# Designing a nanobody against ribosomal protein L17

The target is 50S ribosomal protein L17 from Termititenax.

Target sequence: MRHKYGYNKLHKPTDQRIAMLKSLAVAVFRHNRVETTEARAKELRKMVDGIITLVKKGDLSSRRRVISLLLGDKDLVKQLYAGKERFGKRSSGYSRLIQAGQRRGDAAKMVLFELVDAAA

Starting nanobody, numbered sequentially rather than by an antibody scheme: QVQLQESGGGLVQPGGSLRLSCAASGTIASLFEMGWYRQAPGKERELVASIEFDGSTNYAESVEGRFTISRDNVKNTLYLQMNSLKPEDTAMYYCRDFVLGSWGQGTQVTVSS

Here is the predicted structure of the unmutated complex.
Amino acid sequence: MRHKYGYNKLHKPTDQRIAMLKSLAVAVFRHNRVETTEARAKELRKMVDGIITLVKKGDLSSRRRVISLLLGDKDLVKQLYAGKERFGKRSSGYSRLIQAGQRRGDAAKMVLFELVDAAA
Amino acid sequence: QVQLQESGGGLVQPGGSLRLSCAASGTIASLFEMGWYRQAPGKERELVASIEFDGSTNYAESVEGRFTISRDNVKNTLYLQMNSLKPEDTAMYYCRDFVLGSWGQGTQVTVSS
């Protein structure tokens, strides 16, 4: 665990990383695409795919988990369920990573993470 | 979409202070990765300060020790406290949301005697 940023035992790094990924997932589902680091994008894909899988399953326990993963944003979850046909019958491939030409100035590799619809 | 509005710029004497604000509105309720950029006449826009999700901050060498970036996630507002201002700090200042790539319209800071 790294301590160079001054935080220490108030929050575990895993909890902060999970909270960050949930926030990015909300942004992806609301705006269809986000800019983030390549490393974060790979983790985000796992979470986004998991959320879509739960939406397609459709039972009550899955919906409760989707609400939790999307930070209690019930309006977003309602919209996601209403529009679930956009993901089709496939089991993966719900997103693509596009190299972004933008940098923050910290030299991190940046990508655009974008949802892919099953049909136009 | 996220809308960003900067404020707090103005004319100030060398050695003075200003506090810039960037109010965020739209569908994202909280700020977690943002930065301040500036663009002086005839120069490219440059990163001045940034704050990451975990609260880590980074500063351009030219402003380190004089500027402080902070955020208030309740108000969805990003701040830049600028102390010991120099004529070289004269520029249009912009906030940016790194997640959506959104920019504000900018606020002018002018440091002159």

All structures and effects described here come from computation, and none has been measured by experiment.

## CDR3 and its partners in CDR2

The first mutant, Phe98Met + Leu100Thr, is strongly disfavored by the calculation relative to the starting design, our initial reference. In that design, Phe98 of the nanobody's CDR3 loop rests against target Arg104, and Leu100 against target His31. The mutant has no reliably predicted binding position. Giving up a flat ring and shortening a nonpolar side chain may cost packing, but the swaps cannot be judged separately.

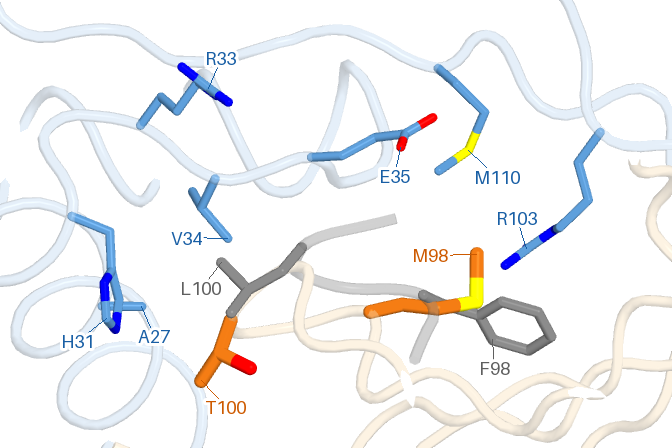
Leu100Thr and Phe98Met, with old side chains in gray, new ones in orange, and target residues including His31, Glu35 and Arg103 in blue. These views use one predicted model apiece and draw its polar contacts as dashes; the description keeps to bonds found in a majority of the models.

The calculation also strongly disfavors Phe53Glu + Arg96Ser + Val99Arg. In the reference, binder Phe53 covers target Ala19 and Met20, and Arg96 forms a salt bridge with target Glu35. Binder Val99 nestles against target Leu24 and Val34 while its backbone hydrogen-bonds to that of Glu35. Placing charges on these nonpolar patches may explain why no convincing complex emerges.

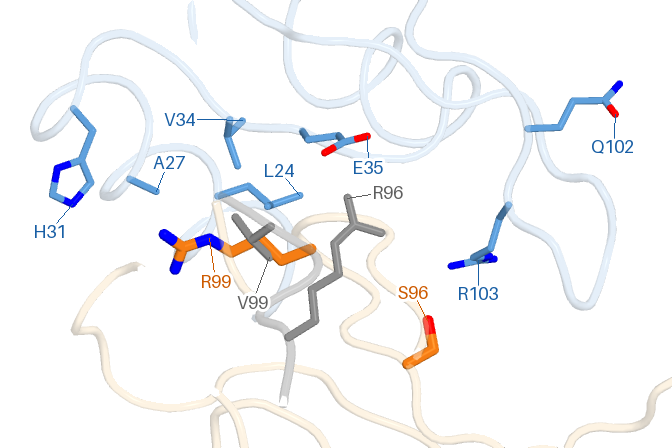
Val99Arg and Arg96Ser near target Leu24, Val34 and Glu35.

Phe53Leu + Phe98Asn is likewise heavily disfavored. The swaps remove the aromatic rings that lie against target Ala19, Met20 and Arg104, and the nanobody's placement becomes uncertain. Leucine remains hydrophobic but lacks a ring's broad face, while asparagine is small and polar. Either change could be responsible.

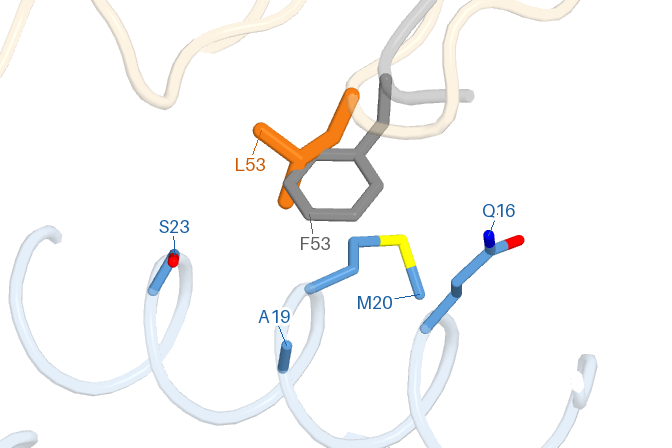
Phe53Leu beside target Gln16, Ala19, Met20 and Ser23.

With Arg96Gln + Val99Asn, the mutant is again disfavored by a wide margin. Glutamine lacks the charge that pairs with target Glu35, and asparagine would bring an amide up to target Leu24 and Val34, whose side chains offer it no hydrogen bonds. These costs are inferred, since the mutant yields no dependable model of the complex.

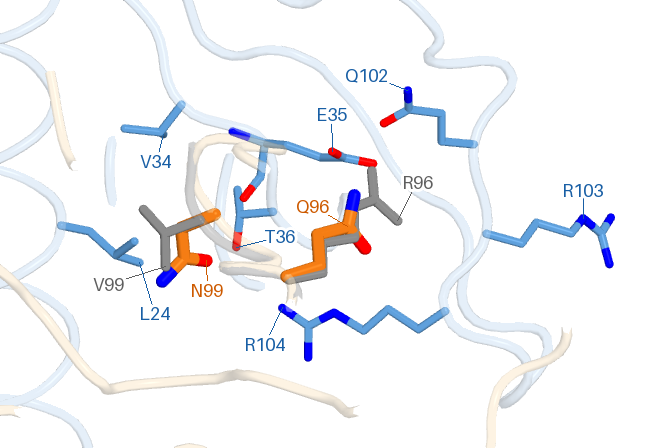
Val99Asn and Arg96Gln, overlaid on the reference pose, with target Leu24, Val34 and Glu35.

## The helical face and its surroundings

Phe32Ile + Glu52Asp is strongly favored by the calculation and becomes the reference, so both swaps carry forward. In CDR1, Phe32 meets only target Ser23, whereas the branched Ile32 fits along the helix against Met20, Ser23 and Leu24. In CDR2, Glu52 lies near the like charge of target Asp106, whereas the shorter Asp52 forms a salt bridge with target Arg40.

The nanobody also shifts: its Phe53 leaves target Ala19 and gains Arg17 and Arg40, and its Phe98 reaches target Arg103. Closer nonpolar fit and better charge pairing may both contribute, although this mutant does not separate them.

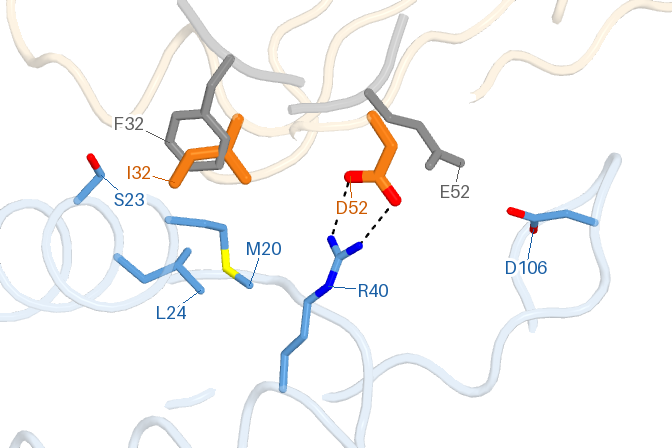
Phe32Ile and Glu52Asp with target Met20, Ser23, Leu24, Arg40 and Asp106.

Against this new reference, Ile28Phe + Ala29Val is disfavored. The original CDR1 residues only graze the target, Ile28 at Ser23 and Leu71, and Ala29 at Ser23 and Ala27. Their larger replacements make no lasting contact. Binder Leu31 now engages target Ala19 and Ser23, but Ile32 loses its packing along the helix, suggesting that the added bulk rearranges the loop at a net cost.

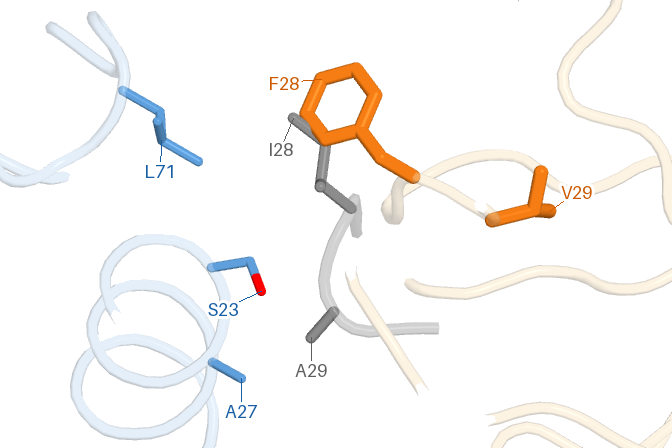
Ile28Phe and Ala29Val with target Ser23, Ala27 and Leu71.

The calculation disfavors Asn58Asp + Phe98Tyr + Gly101Arg as well. Unlike glycine, binder Arg101 reaches target Leu112 and Glu35, forming a salt bridge with the latter. However, Asp58 drops the hydrogen bond from Asn58 to the backbone of target Gly105, and Tyr98 gives up target Arg103 for a glancing contact with Glu35. Binder Phe53 also loses target Arg17. A new salt bridge must be weighed against everything that changes with it.

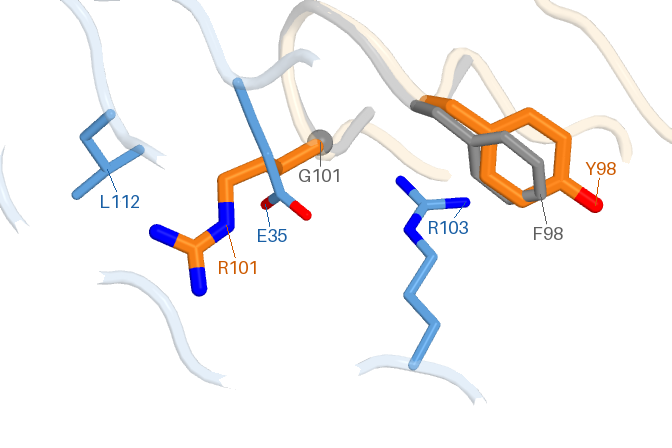
Gly101Arg and Phe98Tyr near target Glu35, Arg103 and Leu112.

Ile28Phe + Asn58Asp + Phe98Tyr is strongly disfavored. Binder Asp58 again lacks the hydrogen bond to target Gly105. Yet Phe28 now lies against target Ser23, Val26 and Ala27, Tyr98 keeps target Arg103, and Arg96 gains a salt bridge with target Glu35. The contacts do not explain so large a decline.

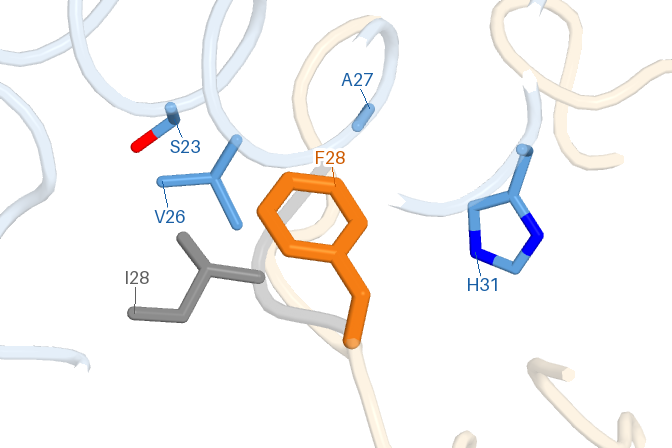
Ile28Phe beside target Ser23, Val26, Ala27 and His31, with the reference binder overlaid on the mutant's pose.

## CDR2 and CDR3 across the helices and basic patch

For Asp54Asn + Leu100Gly, the calculation is sharply unfavorable. In the reference, binder Asp54 only brushes target Gln16, while Leu100 leans on target His31. Glycine removes that side chain and makes the backbone more flexible next to binder Val99. This could be why the complex cannot be placed reliably, though the lost charge at position 54 may also matter.

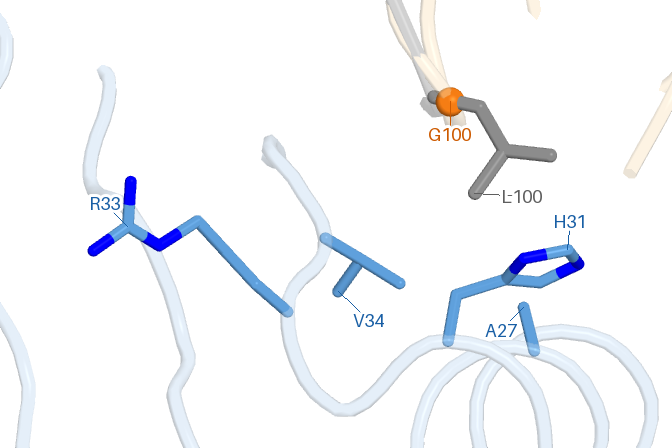
Leu100Gly, overlaid on the reference pose, with target Ala27, His31, Arg33 and Val34.

Ile32Phe + Phe53Leu + Phe98Asn is also strongly disfavored. The swaps alter the residues that pack along the target helix from Gln16 to Leu24 and against Arg40 and Arg103, and no trustworthy arrangement remains. The Leu53 and Asn98 pair has now fared poorly in two settings, although the return of Phe32 adds another possible cause here.

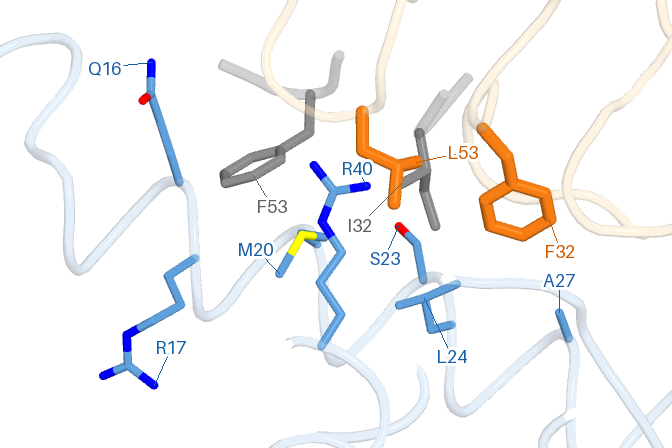
Phe53Leu and Ile32Phe with target Arg17, Met20, Ser23, Leu24 and Arg40.

The calculation favors Phe53Tyr + Asn58Asp + Gly101Arg, and all three swaps pass into the new reference. Binder Tyr53 keeps the ring's contacts with target Gln16, Arg17, Met20 and Arg40 and adds a hydrogen bond to Arg17. Asp58 pairs with target Arg104 and hydrogen-bonds to the backbone of Met1. Arg101 lies against target Leu112 and forms a salt bridge with Glu35, despite the nearby positive charge of target Arg33.

The pose shifts too. Binder Asp52 gains a salt bridge with target Arg103 and framework Leu47 meets target Arg104, while Ile32 releases target Met20 and Phe98 releases target Arg103. The same swaps at 58 and 101 were disfavored alongside Phe98Tyr, so the difference lies in adding Tyr53, keeping Phe98, or both.

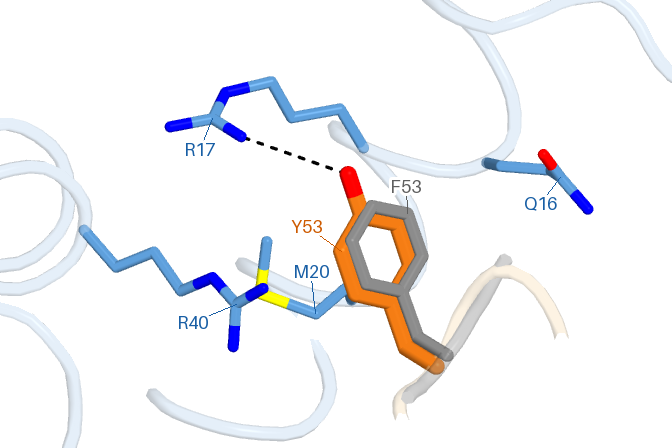
Phe53Tyr among target Gln16, Arg17, Met20 and Arg40.

Compared with the updated reference, Tyr53Ile + Ser56Trp + Val99Lys is heavily disfavored. Isoleucine removes the ring beside target Met20, tryptophan adds bulk where serine skims target Arg2, His3 and Lys4, and lysine brings a charge to the site facing target Leu24 and Val34. Any of these could account for the lack of a well-defined complex.

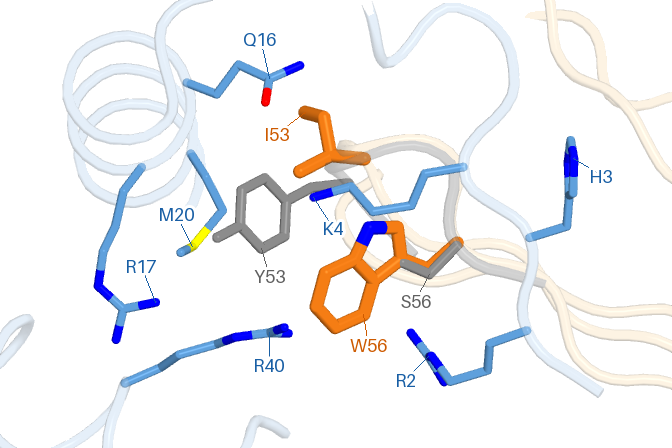
Tyr53Ile and Ser56Trp, overlaid on the reference pose, with target Arg2, His3, Lys4, Arg17 and Met20.

Asp52Glu + Tyr53Phe, which restores two starting residues, is disfavored by the calculation. Binder Glu52 fails to keep the salt bridges that Asp52 makes with target Arg40 and Arg103. Phe53 settles on target Ala19 and Met20 without the hydrogen bond to Arg17, and binder Glu33 loses its pairing with target Arg103. Since glutamate and aspartate carry the same charge, side-chain length appears to matter at 52, though the two reversions share the result.

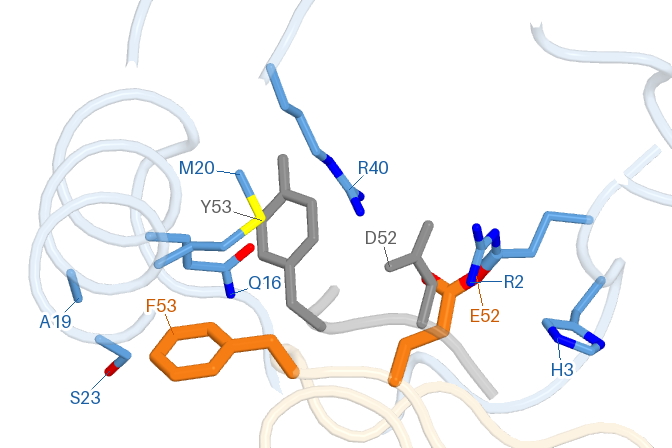
Tyr53Phe and Asp52Glu with target Ala19, Met20 and Arg40.

The calculation is essentially indifferent to Asp58Asn + Phe98Asn, and the reference stays. Binder Asn58 trades the salt bridge with target Arg104 for a hydrogen bond to its backbone, and position 98 hardly meets target Glu35 with either side chain. Binder Thr27 loses target Arg30, Glu33 loses its salt bridge to target Arg40, and Tyr53 loses its hydrogen bond to target Arg17.

None of those contacts therefore seems indispensable, which cautions against crediting the earlier gain to the tyrosine's hydrogen bond alone. Asn98 may be tolerated here because the ring at 98 has little to do in this pose.

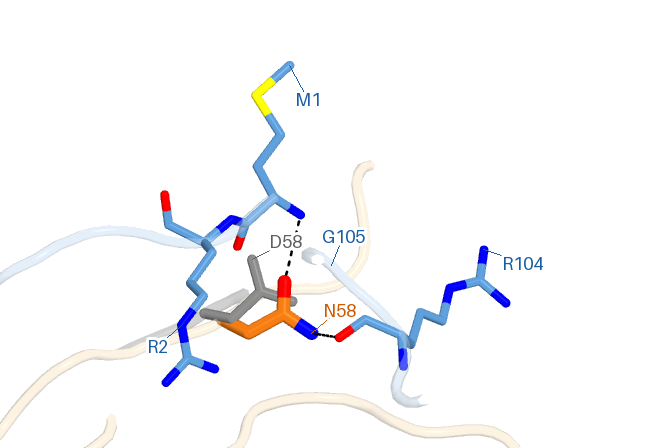
Asp58Asn near target Met1, Arg2, Arg104 and Gly105.

## Around His31 and the target's amino terminus

Thr27Tyr + Ile32Asn + Ser56Trp is disfavored by a large margin. In the reference, binder Thr27 sits against target Arg30 and His31, hydrogen-bonding to the histidine, and Ile32 covers target Ser23 and Leu24. The mutant has no credible binding mode. Large rings at 27 and 56 may crowd the interface, and asparagine is probably a poor partner for target Leu24.

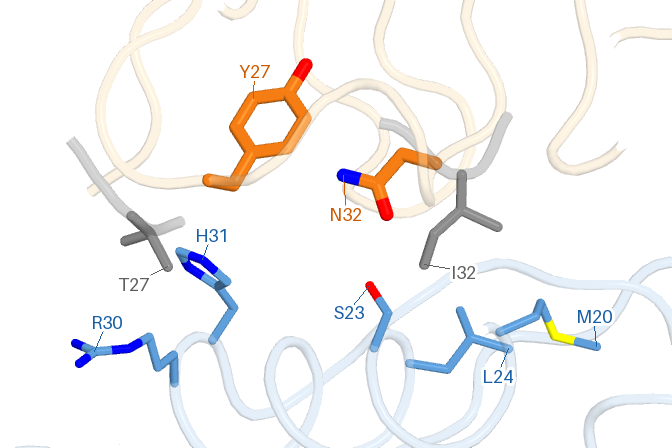
Thr27Tyr and Ile32Asn with target Ser23, Leu24, Arg30 and His31.

The calculation strongly disfavors Asp54Ala + Tyr59Phe + Leu100Asp. Alanine cannot keep the salt bridge that binder Asp54 now makes with target Lys4, and aspartate replaces the nonpolar surface against target His31. Binder Tyr59 makes a backbone hydrogen bond to target Arg104, which phenylalanine could in principle retain. The other swaps thus seem likelier causes, but the predicted complex is too uncertain to tell.

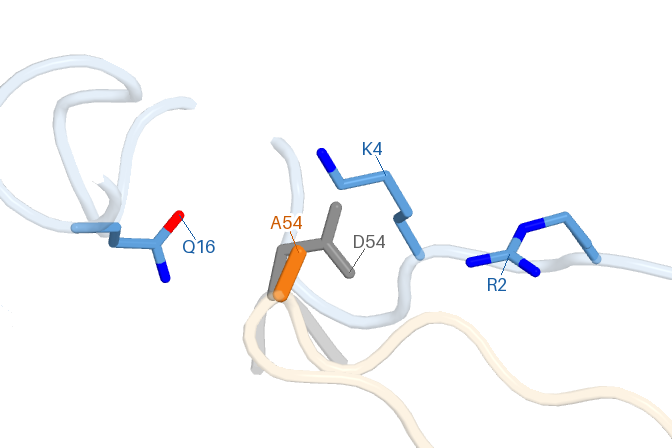
Asp54Ala, overlaid on the reference pose, with target Arg2, Lys4 and Gln16.

## The interface as a whole

The best design carries Phe32Ile + Glu52Asp + Phe53Tyr + Asn58Asp + Gly101Arg and is strongly favored over the start by the calculation.

Final sequence: QVQLQESGGGLVQPGGSLRLSCAASGTIASLIEMGWYRQAPGKERELVASIDYDGSTDYAESVEGRFTISRDNVKNTLYLQMNSLKPEDTAMYYCRDFVLRSWGQGTQVTVSS

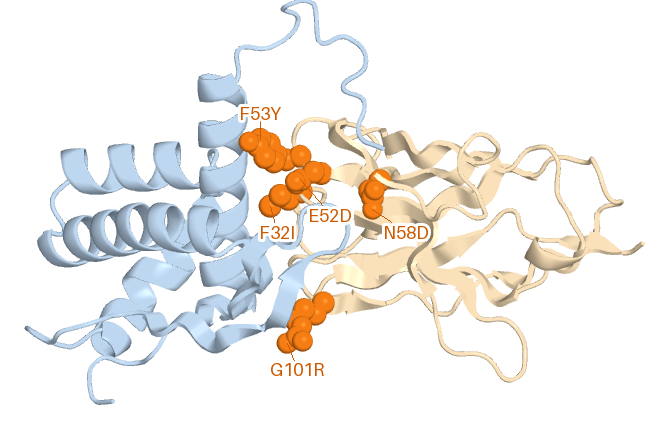
The final complex, with the target in pale blue, the nanobody in pale orange and side chains that differ from the start as orange spheres.

The predictions favor a binder that combines nonpolar packing with well-placed acids. The packing comes from a branched aliphatic residue at 32 against target Ser23 and Leu24, an aromatic ring at 53 (tyrosine in the best design) against target Arg17 and Met20, valine at 99 against target Leu24 and Val34, and leucine at 100 against target His31, which the small, polar Thr27 also contacts.

Binder Glu33 and the short Asp52 pair with target Arg40 and Arg103, Asp54 with target Lys4, and Arg101 with target Glu35. In the final setting, positions 58 and 98 tolerate a joint change to asparagine.

Because every mutant combines swaps, these preferences remain inferences. The predictions favor avoiding polar or charged residues at 32, 99 and 100, glycine at 100, loss of the ring at 53 or the acid at 54, and bulky rings at 27, 28 and 56.